# Fitting a minibinder to dTDP-4-dehydrorhamnose 3,5-epimerase

The surface we were looking at was a patch of beta strands and neighbouring loops, where exposed backbone and hydrophobic side chains lay among charged residues. It belonged to a bacterial dTDP-4-dehydrorhamnose 3,5-epimerase, and a 73-residue minibinder covered it with a loop and its second helix.

Target: MRFETTSLTDALIIHPVLHQDERGSFSRVFCAETFRAHGLRDVFPQTNHSTNLTRGTLRGMHFQNAPNAEVKLVRAVHGAIFDVIIDLRPDSPSLGKWQGFELSDTNRHILYVPEGFAHGFQTLTDGAEVTYQVSHPYVPGAEGGVRWDDPAFAIDWPLPVSVISAKDREWPFWQG

Starting binder: NLSNLTPDMREFVSLEEQLKAAEARSGGGGEISLNYSSDEGDTLEGQLRRRIRRLRYRMKYAVYDEQERRRRQ

Structure prediction before any mutation:
């Protein structure tokens, strides 16, 4: 697997290696030894899966507060999403900046999201399915977020929002 | 031949021409990435790039949804 830097410090695009034959393809999407060798988090005790019925569905922008902060490994296993991360780490050279990524079942890209980032996505296709591994389990009461439409970030979402939860509409604007 | 293009493709070609003209006047330029970031400003170029990317996403995945619907029939 190949690790590509992003415009946000410590966030990476991971390119799996596909081994193809007459049955289809095989790829390693996580290997603890490989991640450790690159100085990355190598333990992910929880894996989550979302199904999203409608193109333009938006989920985010989420994080889990310290001391329960999490690294995420995010991929689209069916269809495509525009995945957005925001660097909220106070000491980061990319603090307050965001980048969006096309993640799809065709490009097979995996996004490595460091602790201290907010994360969300908008689906580009109907029926998009997203799997993500996290380095810390969900802790009730530790969840936080910033608003998807916060003018401080001015995230340039590619589609109109079709479906979004009440909770995701109610996150606070970021206080800098 | 613009008359043979969909409305989205006609808009895409027009926006690319406007962007090239704006880049020529400012001395700017560069490839439009689908993995874009907050580094873009509120300039005419930035606004044109935003519209072009929205069209690219819409056009690219309109075909995907069509193919998916046919598979489910």
């Amino acid at each position: 697997m190949r690790f590509e830097t992003t415009s946000l410090t410590d966030a990476l695009i991971i390119h799996p290696v596909l081994h193809q034959d007459e049955r289809g393809s095989f790829s390693r999407v996580f290997c603890a030894e490989t991640f450790r060798a690159h100085g990355l988090r190598d333990v992910f005790p929880q894996t989550n899966h979302s199904t999203n019925l409608t193109r333009g569905t938006l989920r985010g922008m989420h994080f889990q507060n310290a001391p329960n902060a999490e690294v995420k490994l995010v991929r689209a296993v069916h269809g495509a999403i525009f995945d957005v991360i925001i660097d909220l780490r106070p000491d980061s050279p990319s603090l307050g900046k965001w980048q969006g990524f096309e993640l799809s079942d065709t490009n097979r890209h995996i996004l490595y999201v460091p602790e201290g980032f907010a994360h969300g996505f908008q689906t580009l296709t109907d029926g998009a399915e997203v799997t993500y591994q996290v380095s810390h389990p969900y802790v009730p009461g530790a969840e936080g977020g910033v608003r998807w439409d916060d003018p401080a970030f001015a995230i340039d979402w590619p589609l109109p929002v079709s479906v979004i939860s009440a909770k995701d509409r109610e996150w606070p604007f970021w206080q800098g | 031949n613009l008359s043979n293009l969909t409305p989205d493709m006609r808009e895409f070609v027009s926006l690319e021409e406007q962007l090239k003209a704006a880049e020529a006047r400012s001395g700017g330029g560069g490839e439009i990435s689908l993995n874009y970031s907050s580094d873009e400003g509120d300039t005419l170029e930035g606004q044109l790039r935003r519209r072009i990317r929205r069209l690219r996403y819409r056009m690219k995945y309109a075909v995907y949804d069509e193919q998916e619907r046919r598979r489910r029939q």

Nothing was measured in a lab; structures and outcomes alike were computed.

## 1. T6P/E16Q/G46A/Y57F

Of the binder residues replaced in T6P/E16Q/G46A/Y57F, only Y57 steadily touched the target, reaching from the second helix to target F82, E102, L124 and P158. Predicted binding after these edits was better than at the start, and the variant became the running best.

F57 kept the same neighbours, the other new residues stayed off the target, and binder E68 lost a hydrogen bond to target H78. Phenylalanine may have suited this largely hydrophobic patch, or alanine may have steadied the helix, but no edit was tested alone.

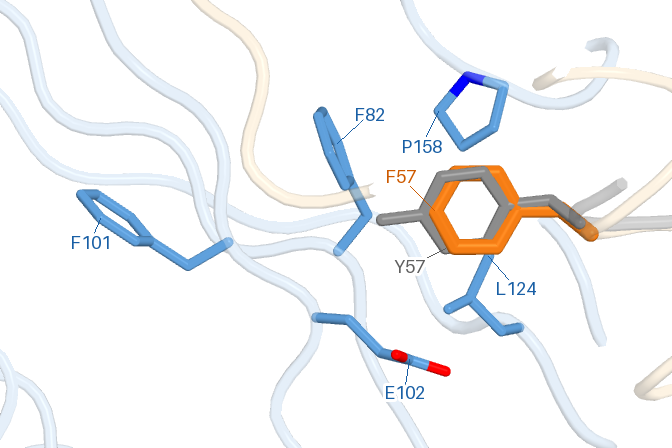
Y57F is shown with the old side chain gray, the new one orange, and target F82, F101, E102, L124 and P158 blue. In every panel, a dashed line is a polar contact in that particular model; the description keeps to bonds found in a majority of the models.

## 2. P7A/L34D/N35K/F57R

P7A/L34D/N35K/F57R replaced that ring, a proline outside the interface and two loop residues. Binder L34 had rested on target E102, while N35 lay against target F101 and hydrogen-bonded to Q99 and E102. Taking on these edits brought a large predicted loss of binding, so they were dropped.

The binder could no longer be placed reliably. Charges replacing hydrophobic side chains were a plausible cause, though the blame could not be divided.

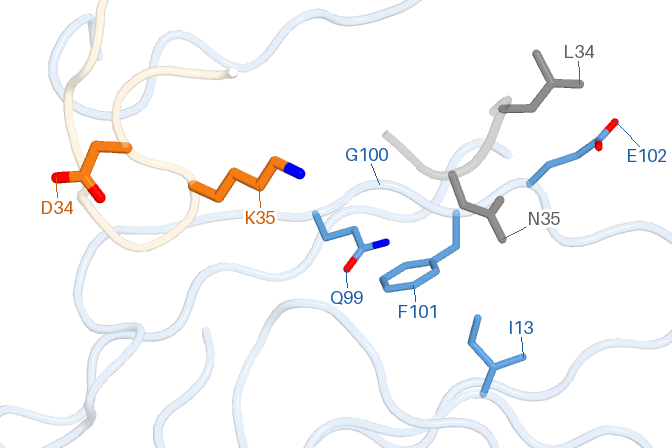
N35K and L34D are overlaid on the earlier pose beside target I13, Q99, G100, F101 and E102.

## 3. F57H

F57H changed only the binder ring that lay against target F82, E102, L124 and P158. When we introduced it, we saw far looser predicted binding, and phenylalanine stayed.

No trustworthy bound arrangement emerged. Histidine is smaller and more polar, which suggested that this patch needed hydrophobic bulk and that aromatic character alone was insufficient.

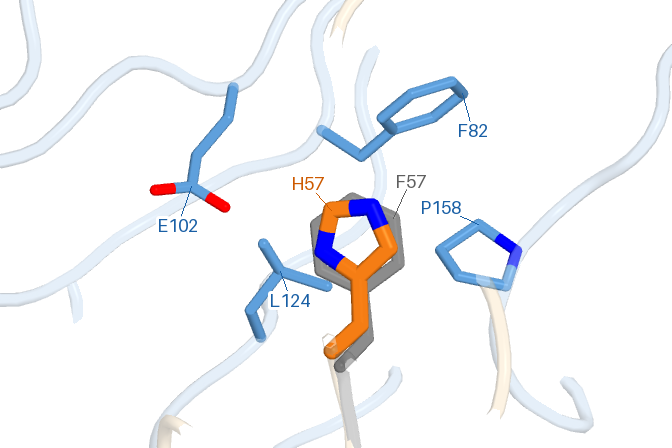
F57H appears among target F82, E102, L124 and P158.

## 4. S37Q/S38W/R50N/Y61L

Before S37Q/S38W/R50N/Y61L, binder S37 touched target Q99, S38 hydrogen-bonded to the backbone of target W98, and R50 leaned on target D156. Binder Y61 covered target A80, L124, T125 and E102, hydrogen-bonding to the last. In silico, affinity declined sharply relative to the running best, which stood.

The variant's position was too uncertain for us to read its contacts. The damage could have arisen in the loop, the helix or both.

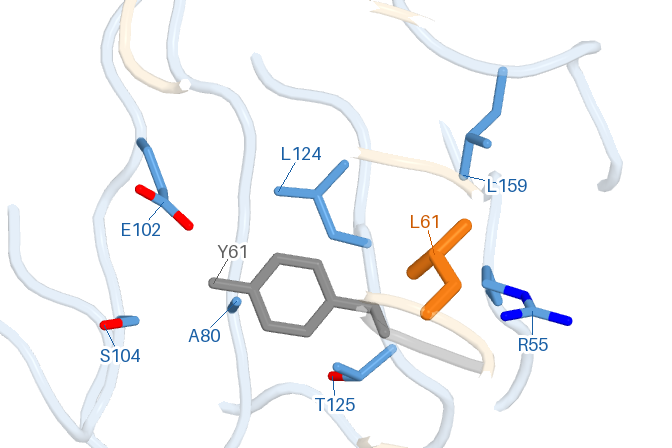
Y61L is overlaid on the earlier pose near target A80, E102, L124 and T125.

## 5. P6T/L34N/N35K/F57R

P6T/L34N/N35K/F57R altered the binder's noncontacting P6, its L34 and N35 along the target strand, and its F57 on the hydrophobic patch. Set against the running best, the variant's modelled binding was far inferior, and it was discarded.

Again there was no dependable complex. It shared N35K and F57R with variant 2, making them suspects without isolating either.

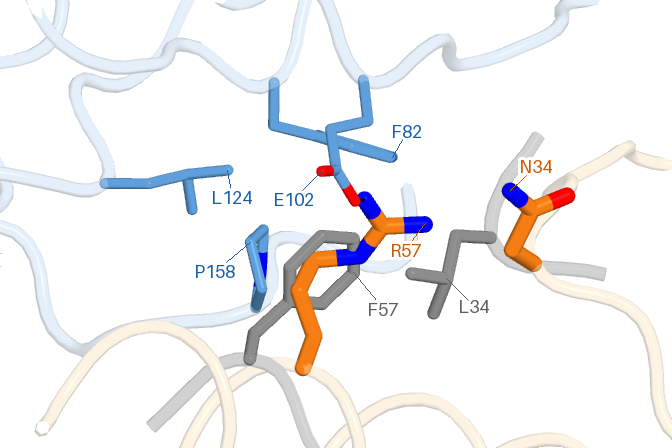
F57R and L34N are drawn with target F82, E102, L124 and P158.

## 6. G28T/E68D

G28T/E68D changed a binder loop glycine with no lasting target contact and a helix glutamate that grazed target H78. Computed binding afterwards was worse than that of the running best, so neither edit was kept.

Neither new residue held on to the target, and binder D65 stopped resting on target T125. The shorter aspartate may have lacked reach, or threonine may have strained the loop.

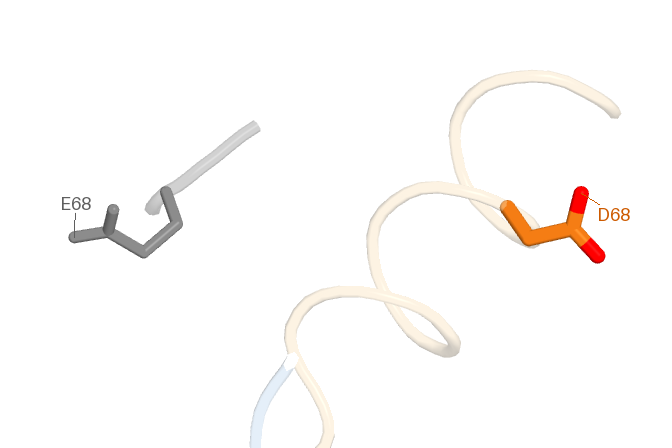
E68D is shown with the old binder laid onto the new pose and no target residue close enough to draw.

## 7. R53V/D65E

R53V/D65E fell in the second helix, where binder R53 only brushed target D156. Binder D65 formed a salt bridge with target R55, touched T125 and hydrogen-bonded to the backbone of the like-charged D126. The predicted result was a heavy loss of binding, and the running best stayed.

Without a reliable placement, contacts could not explain this. Valine's poor fit in helices offered one possibility.

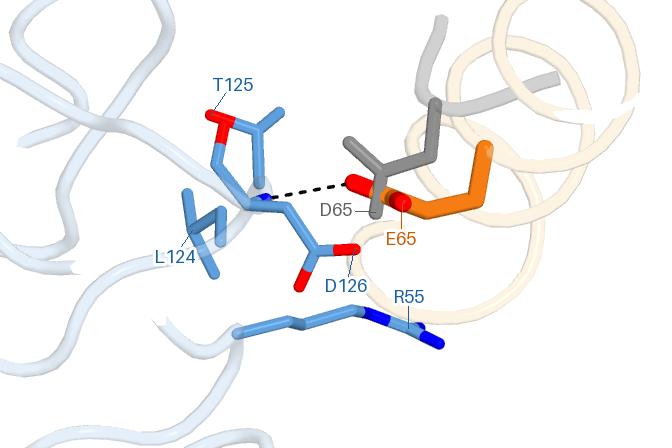
D65E appears beside target R55, L124, T125 and D126.

## 8. P7S/R10E

P7S/R10E lay in the binder's first helix, where neither residue had a stable target partner. With these edits in, we saw tighter predicted binding, and both were carried forward.

Neither new residue engaged the target, so contacts gave no explanation. An effect on the binder's fold or overall charge was conceivable.

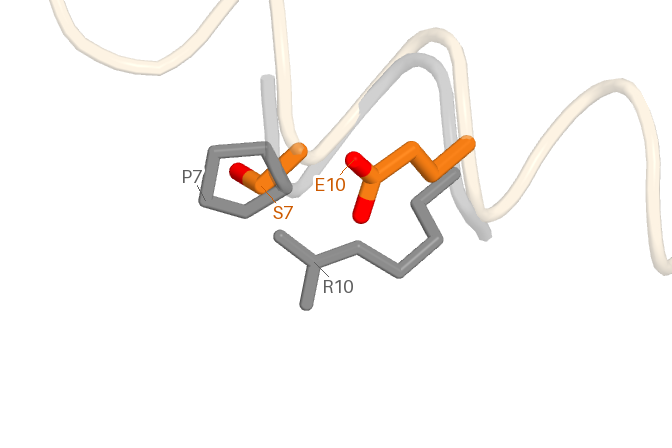
P7S and R10E are shown with no target residue within drawing range.

## 9. Y61L

Y61L now came alone, replacing the binder tyrosine that spanned target A80, L124 and T125 and hydrogen-bonded to E102. In silico, affinity fell far below that of the running best, and tyrosine was retained.

No convincing complex was found. Leucine probably could not replace the broad ring and its hydroxyl, and this edit may have been enough to sink variant 4.

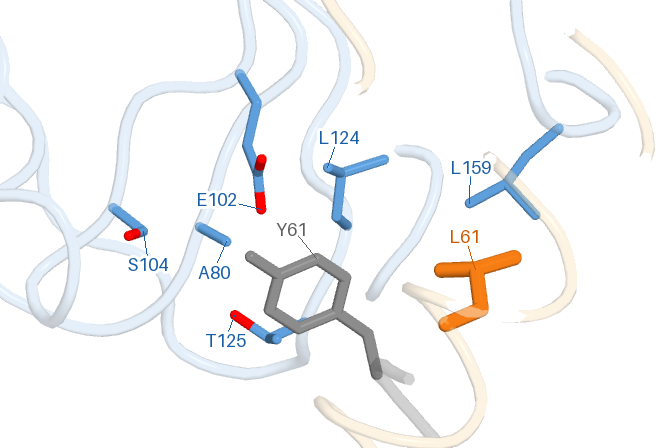
Y61L is drawn among target A80, E102, S104, L124 and T125.

## 10. N35Y

N35Y replaced the binder asparagine that lay on target F101 and hydrogen-bonded to Q99 and the E102 backbone. Compared with the running best, its predicted binding proved inferior, and it was set aside.

Y35 merely skimmed target Q99. Binder S38 gained contact with target K97, but binder Y36 lost its hydrogen bond to target D156. The compact amide apparently fitted this strand in a way the ring could not.

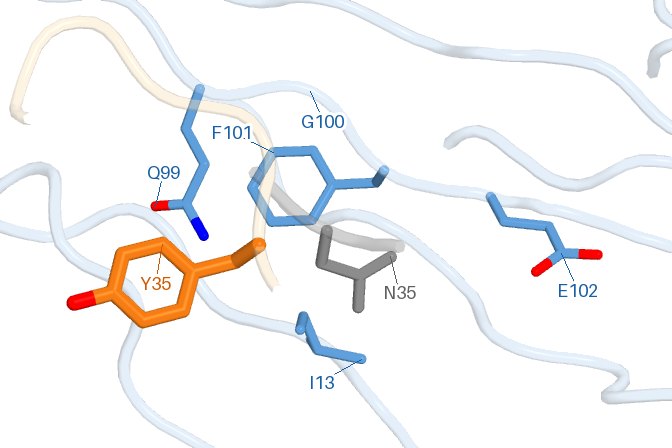
N35Y appears alongside target I13, Q99, G100, F101 and E102.

## 11. S37T/D39S/Y61F/D65E

S37T/D39S/Y61F/D65E involved binder S37 on target Q99, Y61 with its hydrogen bond to target E102, and the salt bridges from D39 and D65 to target K97 and R55, respectively. Modelled binding after these edits was far worse than that of the running best, and none survived.

T37 added a hydrogen bond to target W98, and E65 kept the aspartate's contacts. However, the K97 bridge vanished, F61 kept its packing without the hydrogen bond, and binder F57 lost touch with target E102. The missing polar links were likely contributors, though neither was isolated.

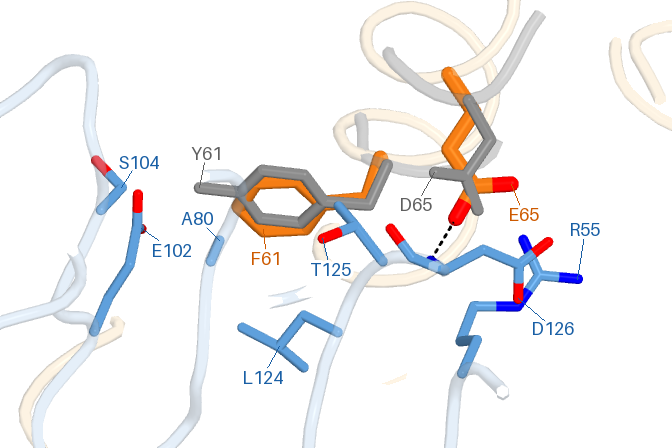
Y61F and D65E are shown with target R55, A80, E102, L124, T125 and D126.

## 12. N35E/E68R

N35E/E68R replaced the binder's strand-binding asparagine and the glutamate that lightly met target H78. The computed result was a large loss of binding, leaving the running best in place.

R68 hydrogen-bonded to target H78 and the D126 backbone, while E35 kept only a faint touch on target Q99. As with N35Y, losing the asparagine's bonds probably mattered, here seemingly outweighing new ones elsewhere.

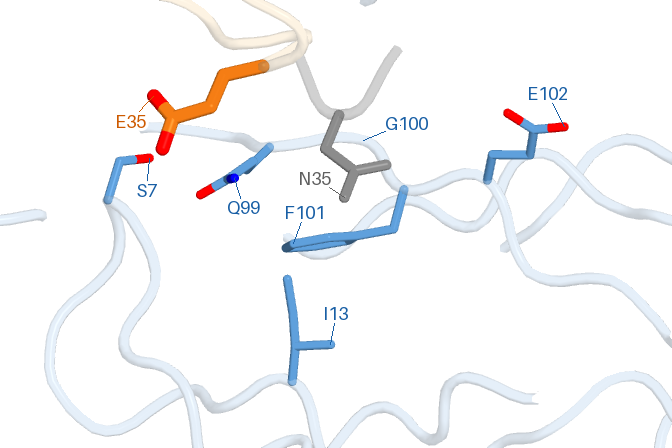
N35E is drawn near target S7, I13, Q99, F101 and E102.

## 13. L34Q/K60E

Before L34Q/K60E, binder L34 grazed target F82, G100 and E102, and binder K60 formed a salt bridge with that same E102. On introducing the pair, we saw much looser predicted binding, and it was dropped.

Q34 made no lasting contact, and E60 put negative charge beside target E102. Binder R56 took over the bridge, but binder N35, Y36 and Y64 each lost a contact. Charge repulsion was the likely problem, although L34Q may have contributed.

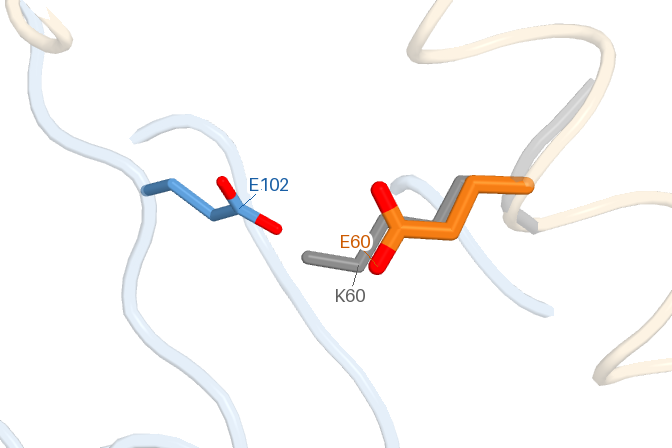
K60E appears beside target E102.

## 14. R56M

R56M replaced a second-helix arginine that had no steady target partner in the running best. In silico, affinity improved, and this variant became the running best.

M56 also stayed clear of the target, leaving the gain unexplained by contacts. Perhaps it eased repulsion within an arginine-rich helix.

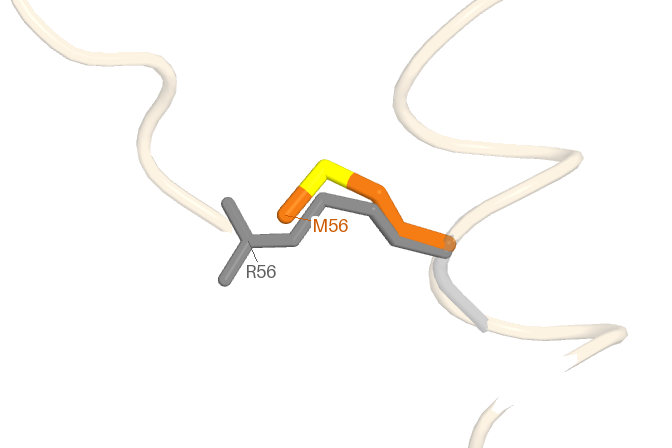
R56M is shown with no target residue near enough to include.

## 15. L34A/D39S/F57I/K60G

L34A/D39S/F57I/K60G changed binder L34 and K60, both on target E102, along with D39, paired with target K97, and F57 on the hydrophobic patch. Set against the running best, its predicted binding was far inferior, and it was rejected.

A34 still touched target E102, but both salt bridges disappeared, I57 reached only target L124 and P158, and binder Y64 stopped packing against target D105. These losses probably added up, and glycine may also have loosened the helix.

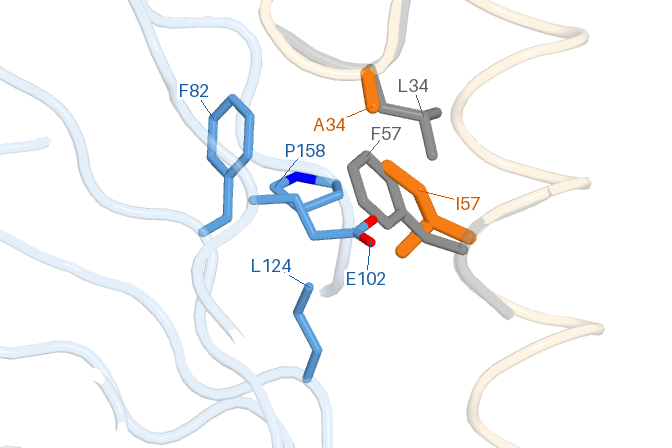
F57I and L34A are drawn with target F82, E102, L124 and P158.

## What the target wanted

The overall best was variant 14, carrying T6P/P7S/R10E/E16Q/G46A/R56M/Y57F and predicted to bind far better than the start.

Final binder: NLSNLPSDMEEFVSLQEQLKAAEARSGGGGEISLNYSSDEGDTLEAQLRRRIRRLMFRMKYAVYDEQERRRRQ

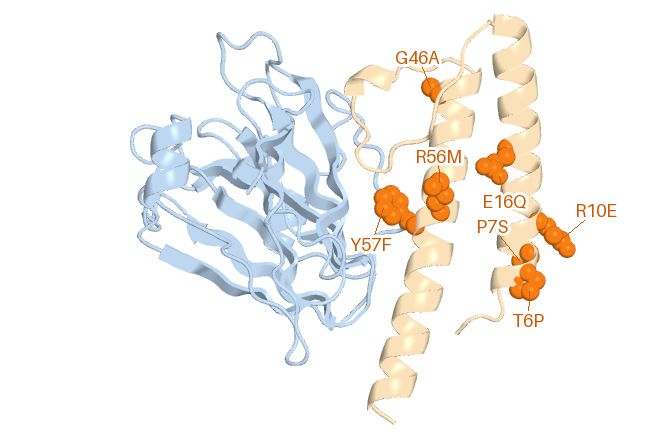
The final complex shows the target in pale blue, the binder in pale orange, and side chains changed from the start as orange spheres.

The predictions favored a binder loop running along the target strand, with a compact amide at N35 and with Y36 and S38 pairing backbone to backbone with target G100 and W98. On the helix, they favored a hydrophobic ring at 57 and tyrosine at 61. Around these, binder D39, R54, K60 and D65 met opposite charges on target K97, D156, E102 and R55, respectively, and binder Y64 hydrogen-bonded to target G79 and D105. Binder Y36, R54 and Y64 were never edited, and the other salt bridges were changed only alongside further edits.

Away from the interface, the predictions twice favored variants that removed an arginine. Within it, they favored avoiding polar side chains at 57, leucine at 61, tyrosine or glutamate at 35 and, less certainly, an acid facing target E102.